A phenylalanine sits on a helix of stage II sporulation protein E, close to a tyrosine and several glutamates, with a β-sheet alongside. This bacterial protein is the target, and the binder is a nanobody.

Target sequence: MNTDDKIKNLLIFSGTPSDSSEDFEYAEFFKNFVGKKIICGGSTASYISRELKIPIKMPNAKMSIDGLPPSFVMDGVNLVTEGVLTLSKAVEYLKTERVIGIDNPAGKLVEFLIDSDFISFVVGTGLNMNKINVLKLKSRKEIIDEIVLILQKKYSKKVSVQYIQ

Starting nanobody: QVQLVESGGGLVQAGGSLRLSCAASGFIKDVFRMRWYRQAPGKEREWVAAIFGIQDRPYYADSVKGRFTISRDNAKNTVYLQMNSLKPEDTAVYYCNVRGNQGSGIATNYWGQGTQVTVSA

Predicted starting complex, target first:
């Protein structure tokens, strides 16, 4: 295989393992993944930060214009966002093909998705607190299932998803 | 239903080697992760090593890096743990765990019953 053919791999972690004894294992996997890496969820960012000893750096504290929680910074991670609200907005952007030039966390997420060739979602089903969102009570799984379908059918992306319980 | 069977445990002197095997008794459509963990008497369960299907790369706990090697044989649906330079603190029951998908879209865990490793001083 010619190594000059660079496949753009993207890894997205959202949710925590149901068994917290697995946190270190998943964090090490995340750390060593070859490609771009995104975390969607505060609890997810917290355990990765703890296990890898990489601090979560606060942004200049301001809610984004579109009512989304702000993104954060972690060394070695391309984007750290809130979970279900940001993922839900990404669904809207993907459906309406608003995929370039949107300056909010969901817009940034969508740009990474569109720029990538192979996208891997690792989705924890750990102690998810019930979260109220504007899309009622859609689960993280339902939102991510929808994103995966849209990426595969509308954008012809190669997508892998693993829901871990 | 799928069961995992570990083998290869035993008694070995410090500095020795053992190779553990973990074979599935049935079909798992999509293997997301294969791992080894261990539990010593009176202690909490400890992750040892894993292979994730994504990029198929091995990962190790700090306590075993450089001494243990995890590998798999896709044709036999089997995962191995080569343990070199064994120490008395490696004494534990070693368990295999596979997280995989039977076609439902949701990965589930399959566990083995464990194999005893005892390292004498």
């Amino acid at each position: 295989m010619n190594t000059d053919d660079k496949i753009k791999n993207l890894l997205i972690f959202s949710g925590t393992p149901s068994d917290s004894s697995e946190d270190f294992e998943y964090a090490e996997f995340f750390k060593n993944f070859v490609g771009k890496k995104i975390i969607c969820g505060g609890s997810t960012a917290s355990y990765i930060s703890r296990e890898l000893k990489i601090p979560i750096k606060m942004p200049n504290a301001k809610m984004s214009i579109d009512g989304l929680p702000p993104s954060f910074v972690m060394d070695g991670v391309n984007l750290v966002t809130e979970g279900v609200l940001t993922l839900s907005k990404a669904v809207e952007y993907l459906k309406t093909e608003r995929v370039i030039g949107i300056d909010n966390p969901a817009g940034k997420l969508v740009e990474f998705l569109i720029d990538s060739d192979f996208i891997s979602f690792v989705v924890g089903t750990g102690l998810n607190m019930n979260k109220i969102n504007v899309l009622k009570l859609k689960s993280r799984k339902e939102i991510i299932d929808e994103i995966v379908l849209i990426l595969q059918k509308k954008y012809s992306k190669k997508v892998s998803v693993q829901y871990i319980q | 239903q799928v069961q995992l069977v570990e083998s290869g445990g035993g008694l070995v002197q410090a500095g020795g080697s053992l190779r553990l095997s973990c074979a599935a008794s049935g079909f798992i459509k999509d293997v997301f992760r294969m791992r080894w963990y261990r539990q010593a008497p009176g202690k909490e369960r400890e992750w040892v090593a894993a292979i994730f299907g994504i990029q198929d790369r091995p990962y190790y706990a700090d306590s075993v890096k450089g001494r243990f090697t995890i590998s798999r044989d896709n044709a036999k649906n089997t995962v191995y743990l080569q343990m070199n330079s064994l120490k008395p603190e490696d004494t534990a029951v070693y368990y295999c765990n596979v997280r995989g998908n039977q076609g439902s879209g949701i990965a589930t865990n399959y566990w083995g019953q464990g194999t005893q490793v005892t390292v004498s001083a």

All structures and binding outcomes here are computational estimates, and none has been measured. Numbering runs sequentially along each chain rather than following an antibody scheme.

## Trial 1: position 99

With R99T in CDR3, binding to the target is predicted to improve greatly. The starting nanobody cannot be placed reliably on the target, whereas this variant can. Thr99 itself makes no consistent contact, so the contacts do not explain the gain. R99T is carried forward.

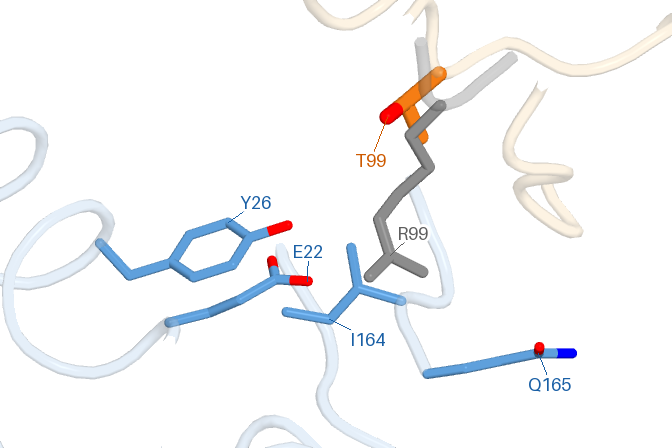
R99T near target Glu22, Tyr26, Ile164 and Gln165, with the old side chain gray, the new one orange and target residues blue. The close-ups each come from a single predicted structure, whose polar contacts are dashed; a bond that most other predictions lack is treated as absent in the text.

## Trial 2: positions 32 and 54

F32W+I54D likely makes the nanobody a far looser binder than the best design so far. Phe32 in CDR1 rests against target Tyr26, Val122, Gln162 and Ile164, and Ile54 in CDR2 against target Phe29, Phe33 and Ser120. The variant has no dependable pose. Tryptophan may be too bulky, or aspartate too costly to bury against aromatic rings. Both are dropped.

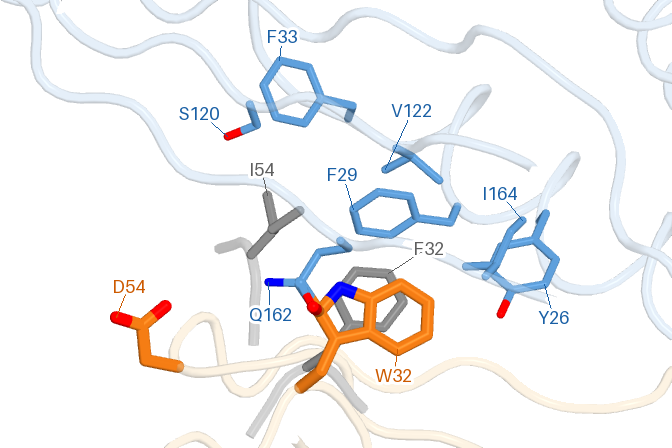
F32W+I54D with target Tyr26, Phe29, Phe33, Val122 and Ile164.

## Trial 3: positions 30 and 52

When it comes to D30R+F52Y, predicted binding gets much worse. Beforehand, Asp30 in CDR1 has no lasting target contact, while Phe52 in CDR2 lies against target Glu25, Tyr26 and Phe29. Afterwards the model finds no convincing placement, so neither the charge reversal nor the added hydroxyl can be singled out. Neither is kept.

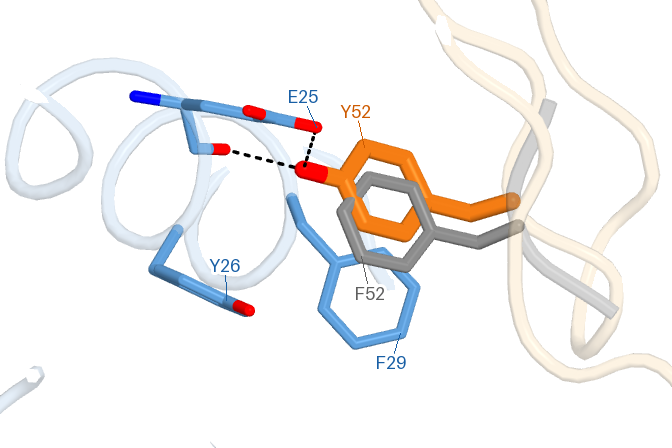
F52Y beside target Glu25, Tyr26 and Phe29.

## Trial 4: position 52

F52Y alone leaves the modelled complex about as stable as before. Tyr52 hydrogen-bonds to target Glu25 and stays against Phe29, but gives up Tyr26, which binder Arg33 now touches. This looks like an even trade, and it points to D30R, alone or in combination, as the trouble in trial 3. Phe52 stays.

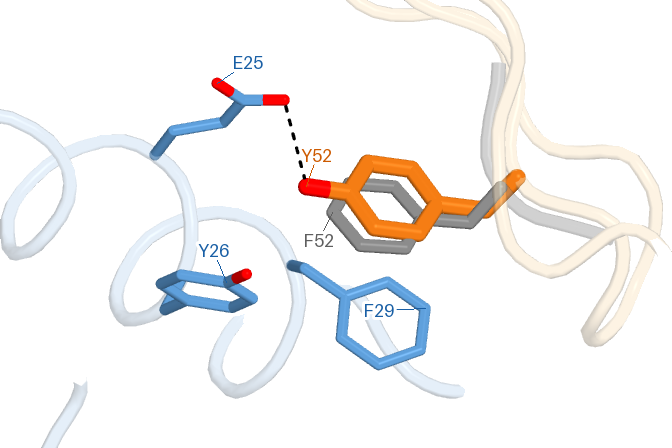
F52Y with target Glu25, Tyr26 and Phe29.

## Trial 5: positions 99 and 105

With T99K+G105D, binding would probably improve. Where Thr99 has no regular partner, Lys99 forms a salt bridge with target Glu22, hydrogen-bonds to Tyr26 and the Gln165 backbone, and leans on Ile164. Gly105's backbone hydrogen bond to target Tyr163 gives way to an Asp105 salt bridge with target Lys141. Binder Ile106 also meets target Tyr163, and binder Ala107 pairs backbones with target Gln165.

Both new charges find complementary partners, though their shares of the gain are unknown. Lysine's fit suggests that charge alone was not the starting arginine's problem. Both are carried forward.

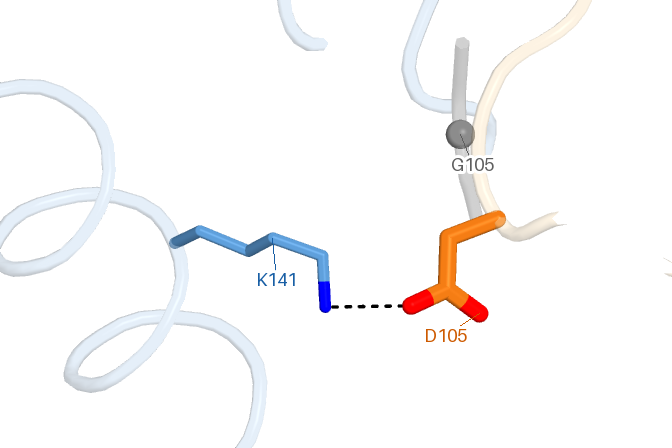
G105D beside target Lys141, with the old binder overlaid on the new pose.

## Trial 6: position 32

F32I likely makes the nanobody a looser binder. Of Phe32's target partners, Ile32 retains only Gln162, losing Tyr26, Val122 and Ile164. Binder Ile54 gains target Gln162 and binder Lys99 settles against target Tyr26, without making up the difference. Hydrophobicity alone seems insufficient: the ring apparently supplies the reach to span helix and sheet. Phe32 stays.

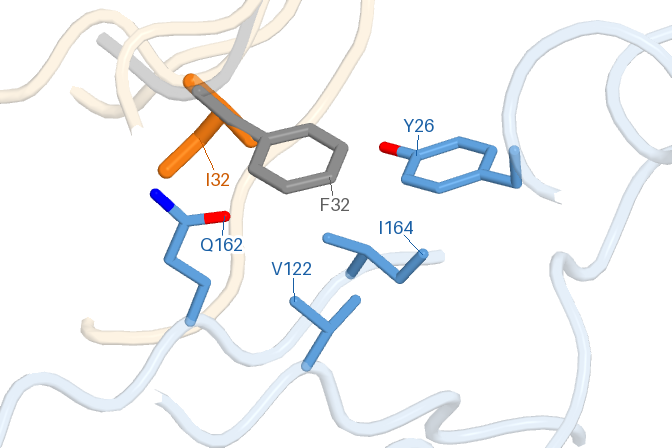
F32I among target Tyr26, Val122, Gln162 and Ile164.

## Trial 7: positions 52 and 59

For F52M+Y59K, computed binding gets much worse. Met52 keeps target Phe29 but loses Glu25 and Tyr26. In CDR2, Tyr59 covers target Glu28, Phe29 and Asn32, whereas Lys59 offers only a salt bridge to Glu28. Binder Arg35 loses its bridge to target Glu22, and binder Ala107 its backbone bond to Gln165. An exposed ion pair is probably poor compensation for removing aromatic rings from this helix. Both are dropped.

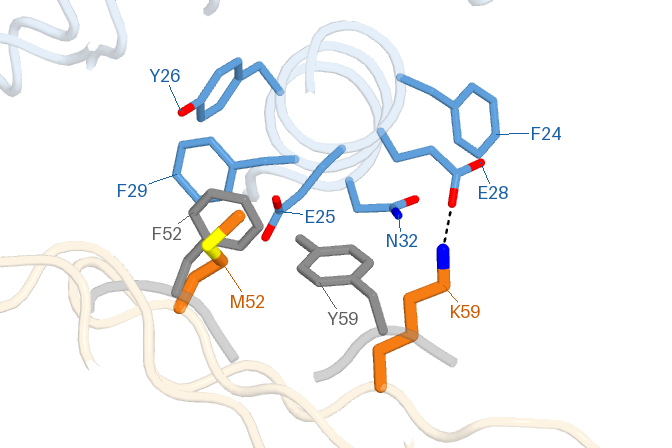
F52M+Y59K along target Glu25, Tyr26, Glu28, Phe29 and Asn32.

## Trial 8: positions 32 and 55

F32V+Q55S is expected to destabilize the complex greatly. Val32, like isoleucine, reaches only target Gln162. Gln55 in CDR2 lies against target Phe33 and Val34 and hydrogen-bonds to the Val34 backbone, while Ser55 merely grazes Phe29. The salt bridge between binder Arg35 and target Glu22 also goes. Both replacements look too short, though the blame cannot be divided. Neither is kept.

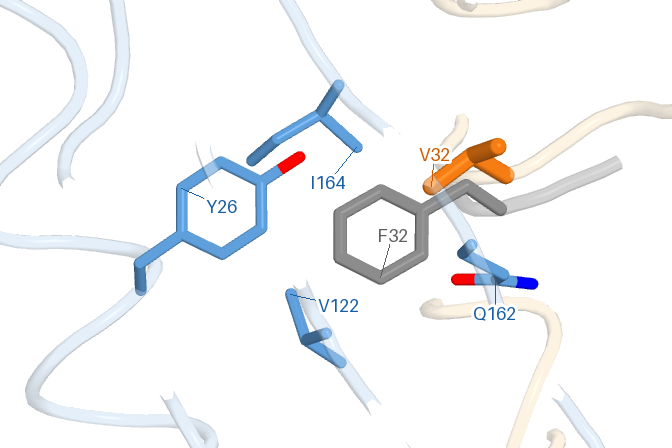
F32V among target Tyr26, Val122, Gln162 and Ile164.

## Trial 9: position 59

With Y59F, binding would probably be essentially untouched. Phe59 loses tyrosine's contact with target Glu28 but remains against Phe29 and Asn32. The ring therefore seems to do the useful work, with little owed to the hydroxyl. The best design so far keeps Tyr59.

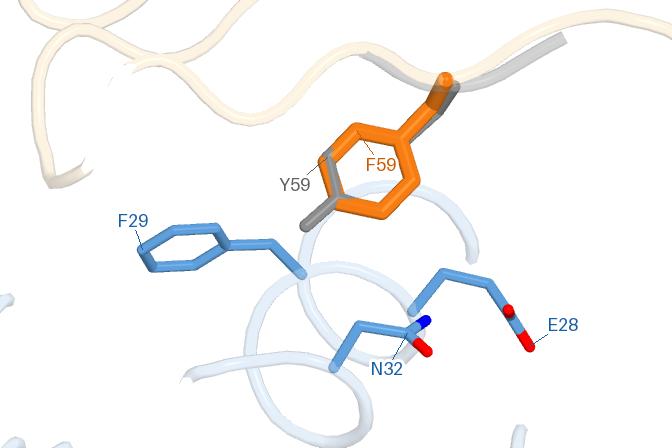
Y59F beside target Glu28, Phe29 and Asn32.

## Trial 10: positions 52 and 59

F52Y+Y59F likely makes the nanobody a tighter binder. Tyr52 now touches only target Phe29, leaving Glu25 and Tyr26, and Phe59 holds Phe29 and Asn32 without Glu28. Binder Ile54 gains target Ser120, while binder Ile106 leaves target Tyr163. Each substitution is neutral alone, although F52Y was tested before the trial 5 changes. The rings may fit better together, but the contacts give no clear reason. Both are carried forward.

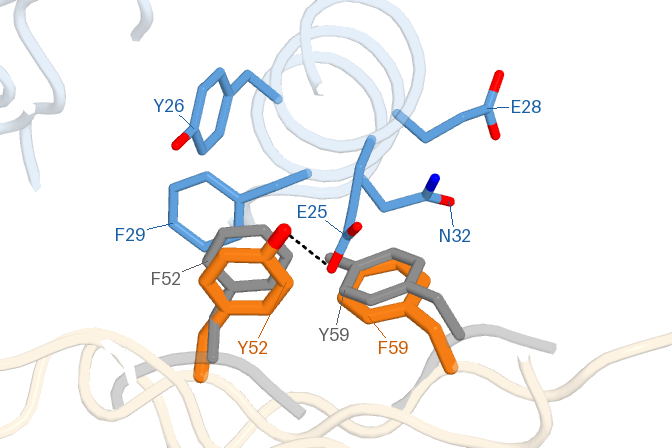
F52Y+Y59F with target Glu25, Tyr26, Glu28, Phe29 and Asn32.

## Trial 11: positions 30 and 108

As for D30R+T108R, predicted binding gets worse. Asp30 only brushes target Gln162, and Arg30 hydrogen-bonds to it, as does binder Asn101. However, Thr108's close contact with target Gln165 fades with arginine, and binder Asp105 sits less snugly against target Lys141. The new hydrogen bonds apparently fail to offset a loosened CDR3. Both are dropped.

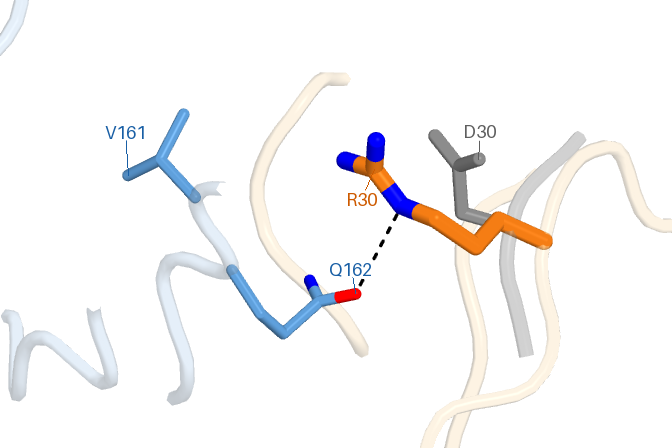
D30R beside target Val161 and Gln162.

## Trial 12: positions 57 and 108

R57P+T108R destabilizes the modelled complex severely. Arg57 in CDR2 hydrogen-bonds to the backbone of target Asn32, and Thr108 rests on target Gln165; the variant cannot be positioned with confidence. Proline cannot donate that hydrogen bond and may distort the loop, but T108R could also contribute. Neither is kept.

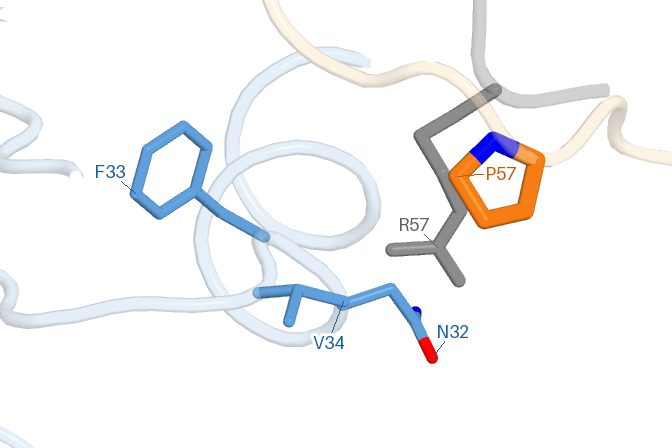
R57P near target Asn32, Phe33 and Val34, with the variant overlaid on the earlier design's pose.

## Trial 13: positions 33 and 59

With R33L+F59I, binding would probably be badly compromised. Arg33 in CDR1 forms salt bridges with target Glu22 and Glu25, whereas Leu33 scarcely reaches Tyr26. Ile59 touches target Glu28 in place of Phe29 and Asn32. Binder Lys99 and Ala107 also lose their bonds to the target Gln165 backbone. Either the missing charge or the missing ring could be responsible. Both are dropped.

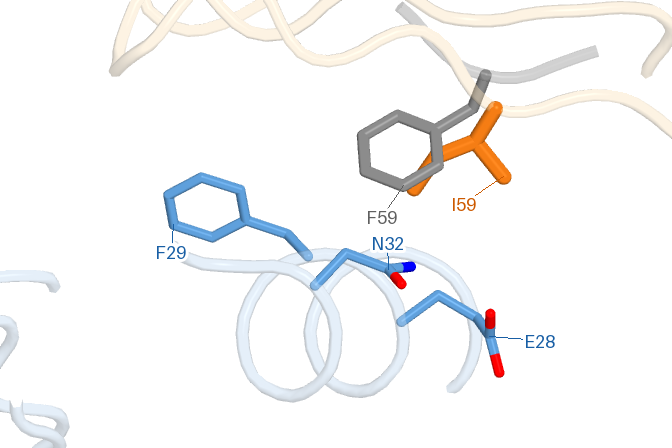
F59I beside target Glu28, Phe29 and Asn32.

## Trial 14: positions 54 and 57

I54L+R57F likely makes the nanobody a far looser binder. Leu54 retains target Phe29 and Ser120 but loses Phe33. Phe57 lies against target Asn32, unable to make arginine's hydrogen bond. Binder Lys99 and Ala107 again release the target Gln165 backbone, suggesting that changes in CDR2 can shift the whole interface. Neither is kept.

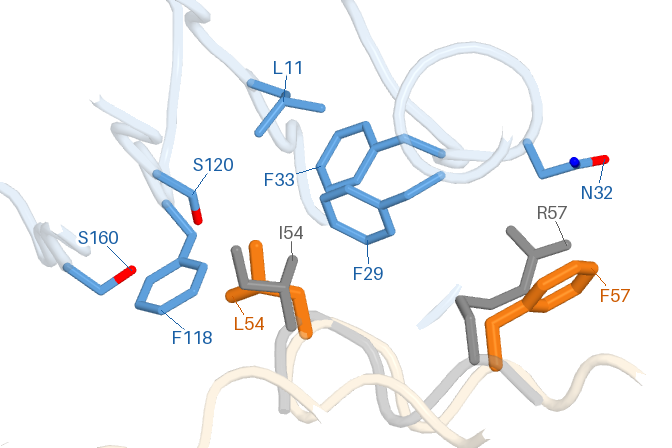
I54L+R57F with target Phe29, Asn32, Phe33 and Ser120.

## Trial 15: positions 35 and 57

When it comes to R35D+R57L, computed binding gets much worse. Arg35 in CDR1 pairs with target Glu22 and Glu25, and Arg57 with the target Asn32 backbone; no trustworthy pose remains without them. Aspartate would plausibly repel the glutamates, and leucine's side chain cannot hydrogen-bond. Both are dropped.

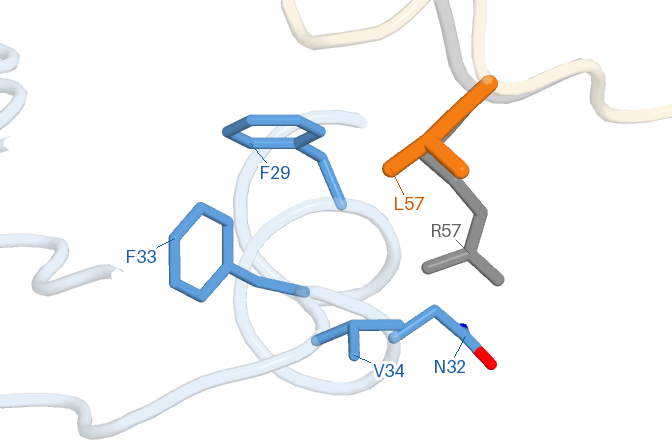
R57L near target Phe29, Asn32, Phe33 and Val34, with the variant overlaid on the earlier design's pose.

## Trial 16: positions 35 and 52

R35N+Y52F is predicted to destabilize the complex greatly. Asn35 replaces the salt bridges to target Glu22 and Glu25 with a hydrogen bond to Glu25. Phe52 touches target Phe29 just as Tyr52 does. The lost charge is the likelier cause, although the reversion also breaks up the pair from trial 10. Neither is kept.

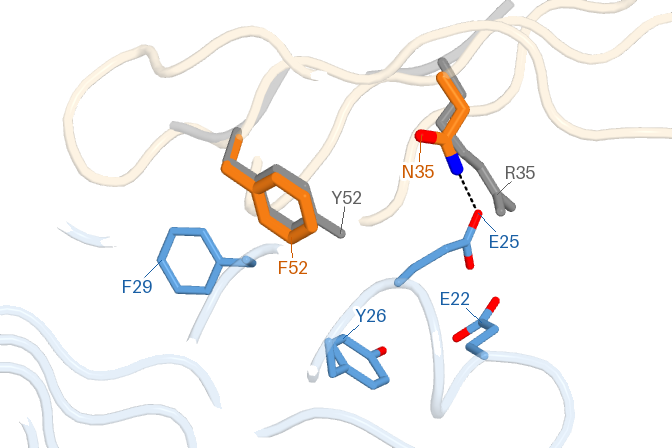
R35N+Y52F with target Glu22, Glu25, Tyr26 and Phe29.

## What the predictions favor

The best design overall comes from trial 10 and carries F52Y+Y59F+R99K+G105D relative to the start. It has a confidently modelled interface and far better predicted binding.

Final nanobody: QVQLVESGGGLVQAGGSLRLSCAASGFIKDVFRMRWYRQAPGKEREWVAAIYGIQDRPFYADSVKGRFTISRDNAKNTVYLQMNSLKPEDTAVYYCNVKGNQGSDIATNYWGQGTQVTVSA

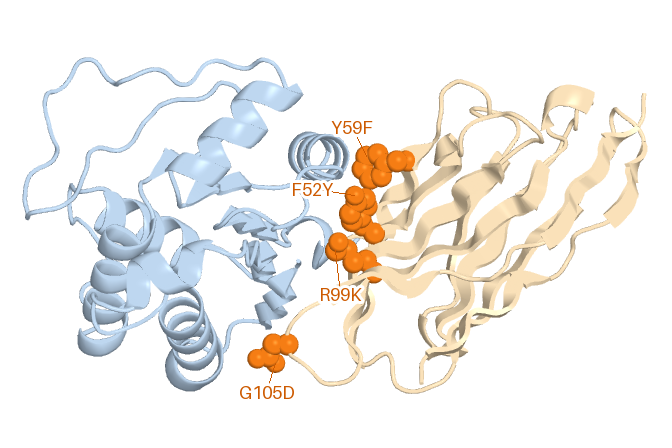
The whole final complex, with the target pale blue, the binder pale orange and side chains that differ from the start as orange spheres.

The predictions favor aromatic and hydrophobic cover for the target's helix. Binder Phe32 spans target Tyr26, Val122, Gln162 and Ile164, and has the clearest individual support. Binder Tyr52, Ile54 and Phe59 surround target Phe29.

They also favor complementary charges: binder Arg33 and Arg35 facing target Glu22 and Glu25, Lys99 reaching Glu22, and Asp105 meeting target Lys141, despite the nearby target Asp145. At the edges, binder Gln55 and Arg57 supply long hydrogen-bonding side chains for the target backbone at Val34 and Asn32, while binder Ala107 pairs backbones with target Tyr163 and Gln165.

On the binder, the predictions argue against aliphatic residues at 32 and arginine at 99. More tentatively, since these changes come in pairs, avoid removing the rings at 52 and 59, replacing Ile54, shortening Gln55, losing the arginines at 33, 35 and 57, or introducing tryptophan at 32 or arginine at 30 or 108.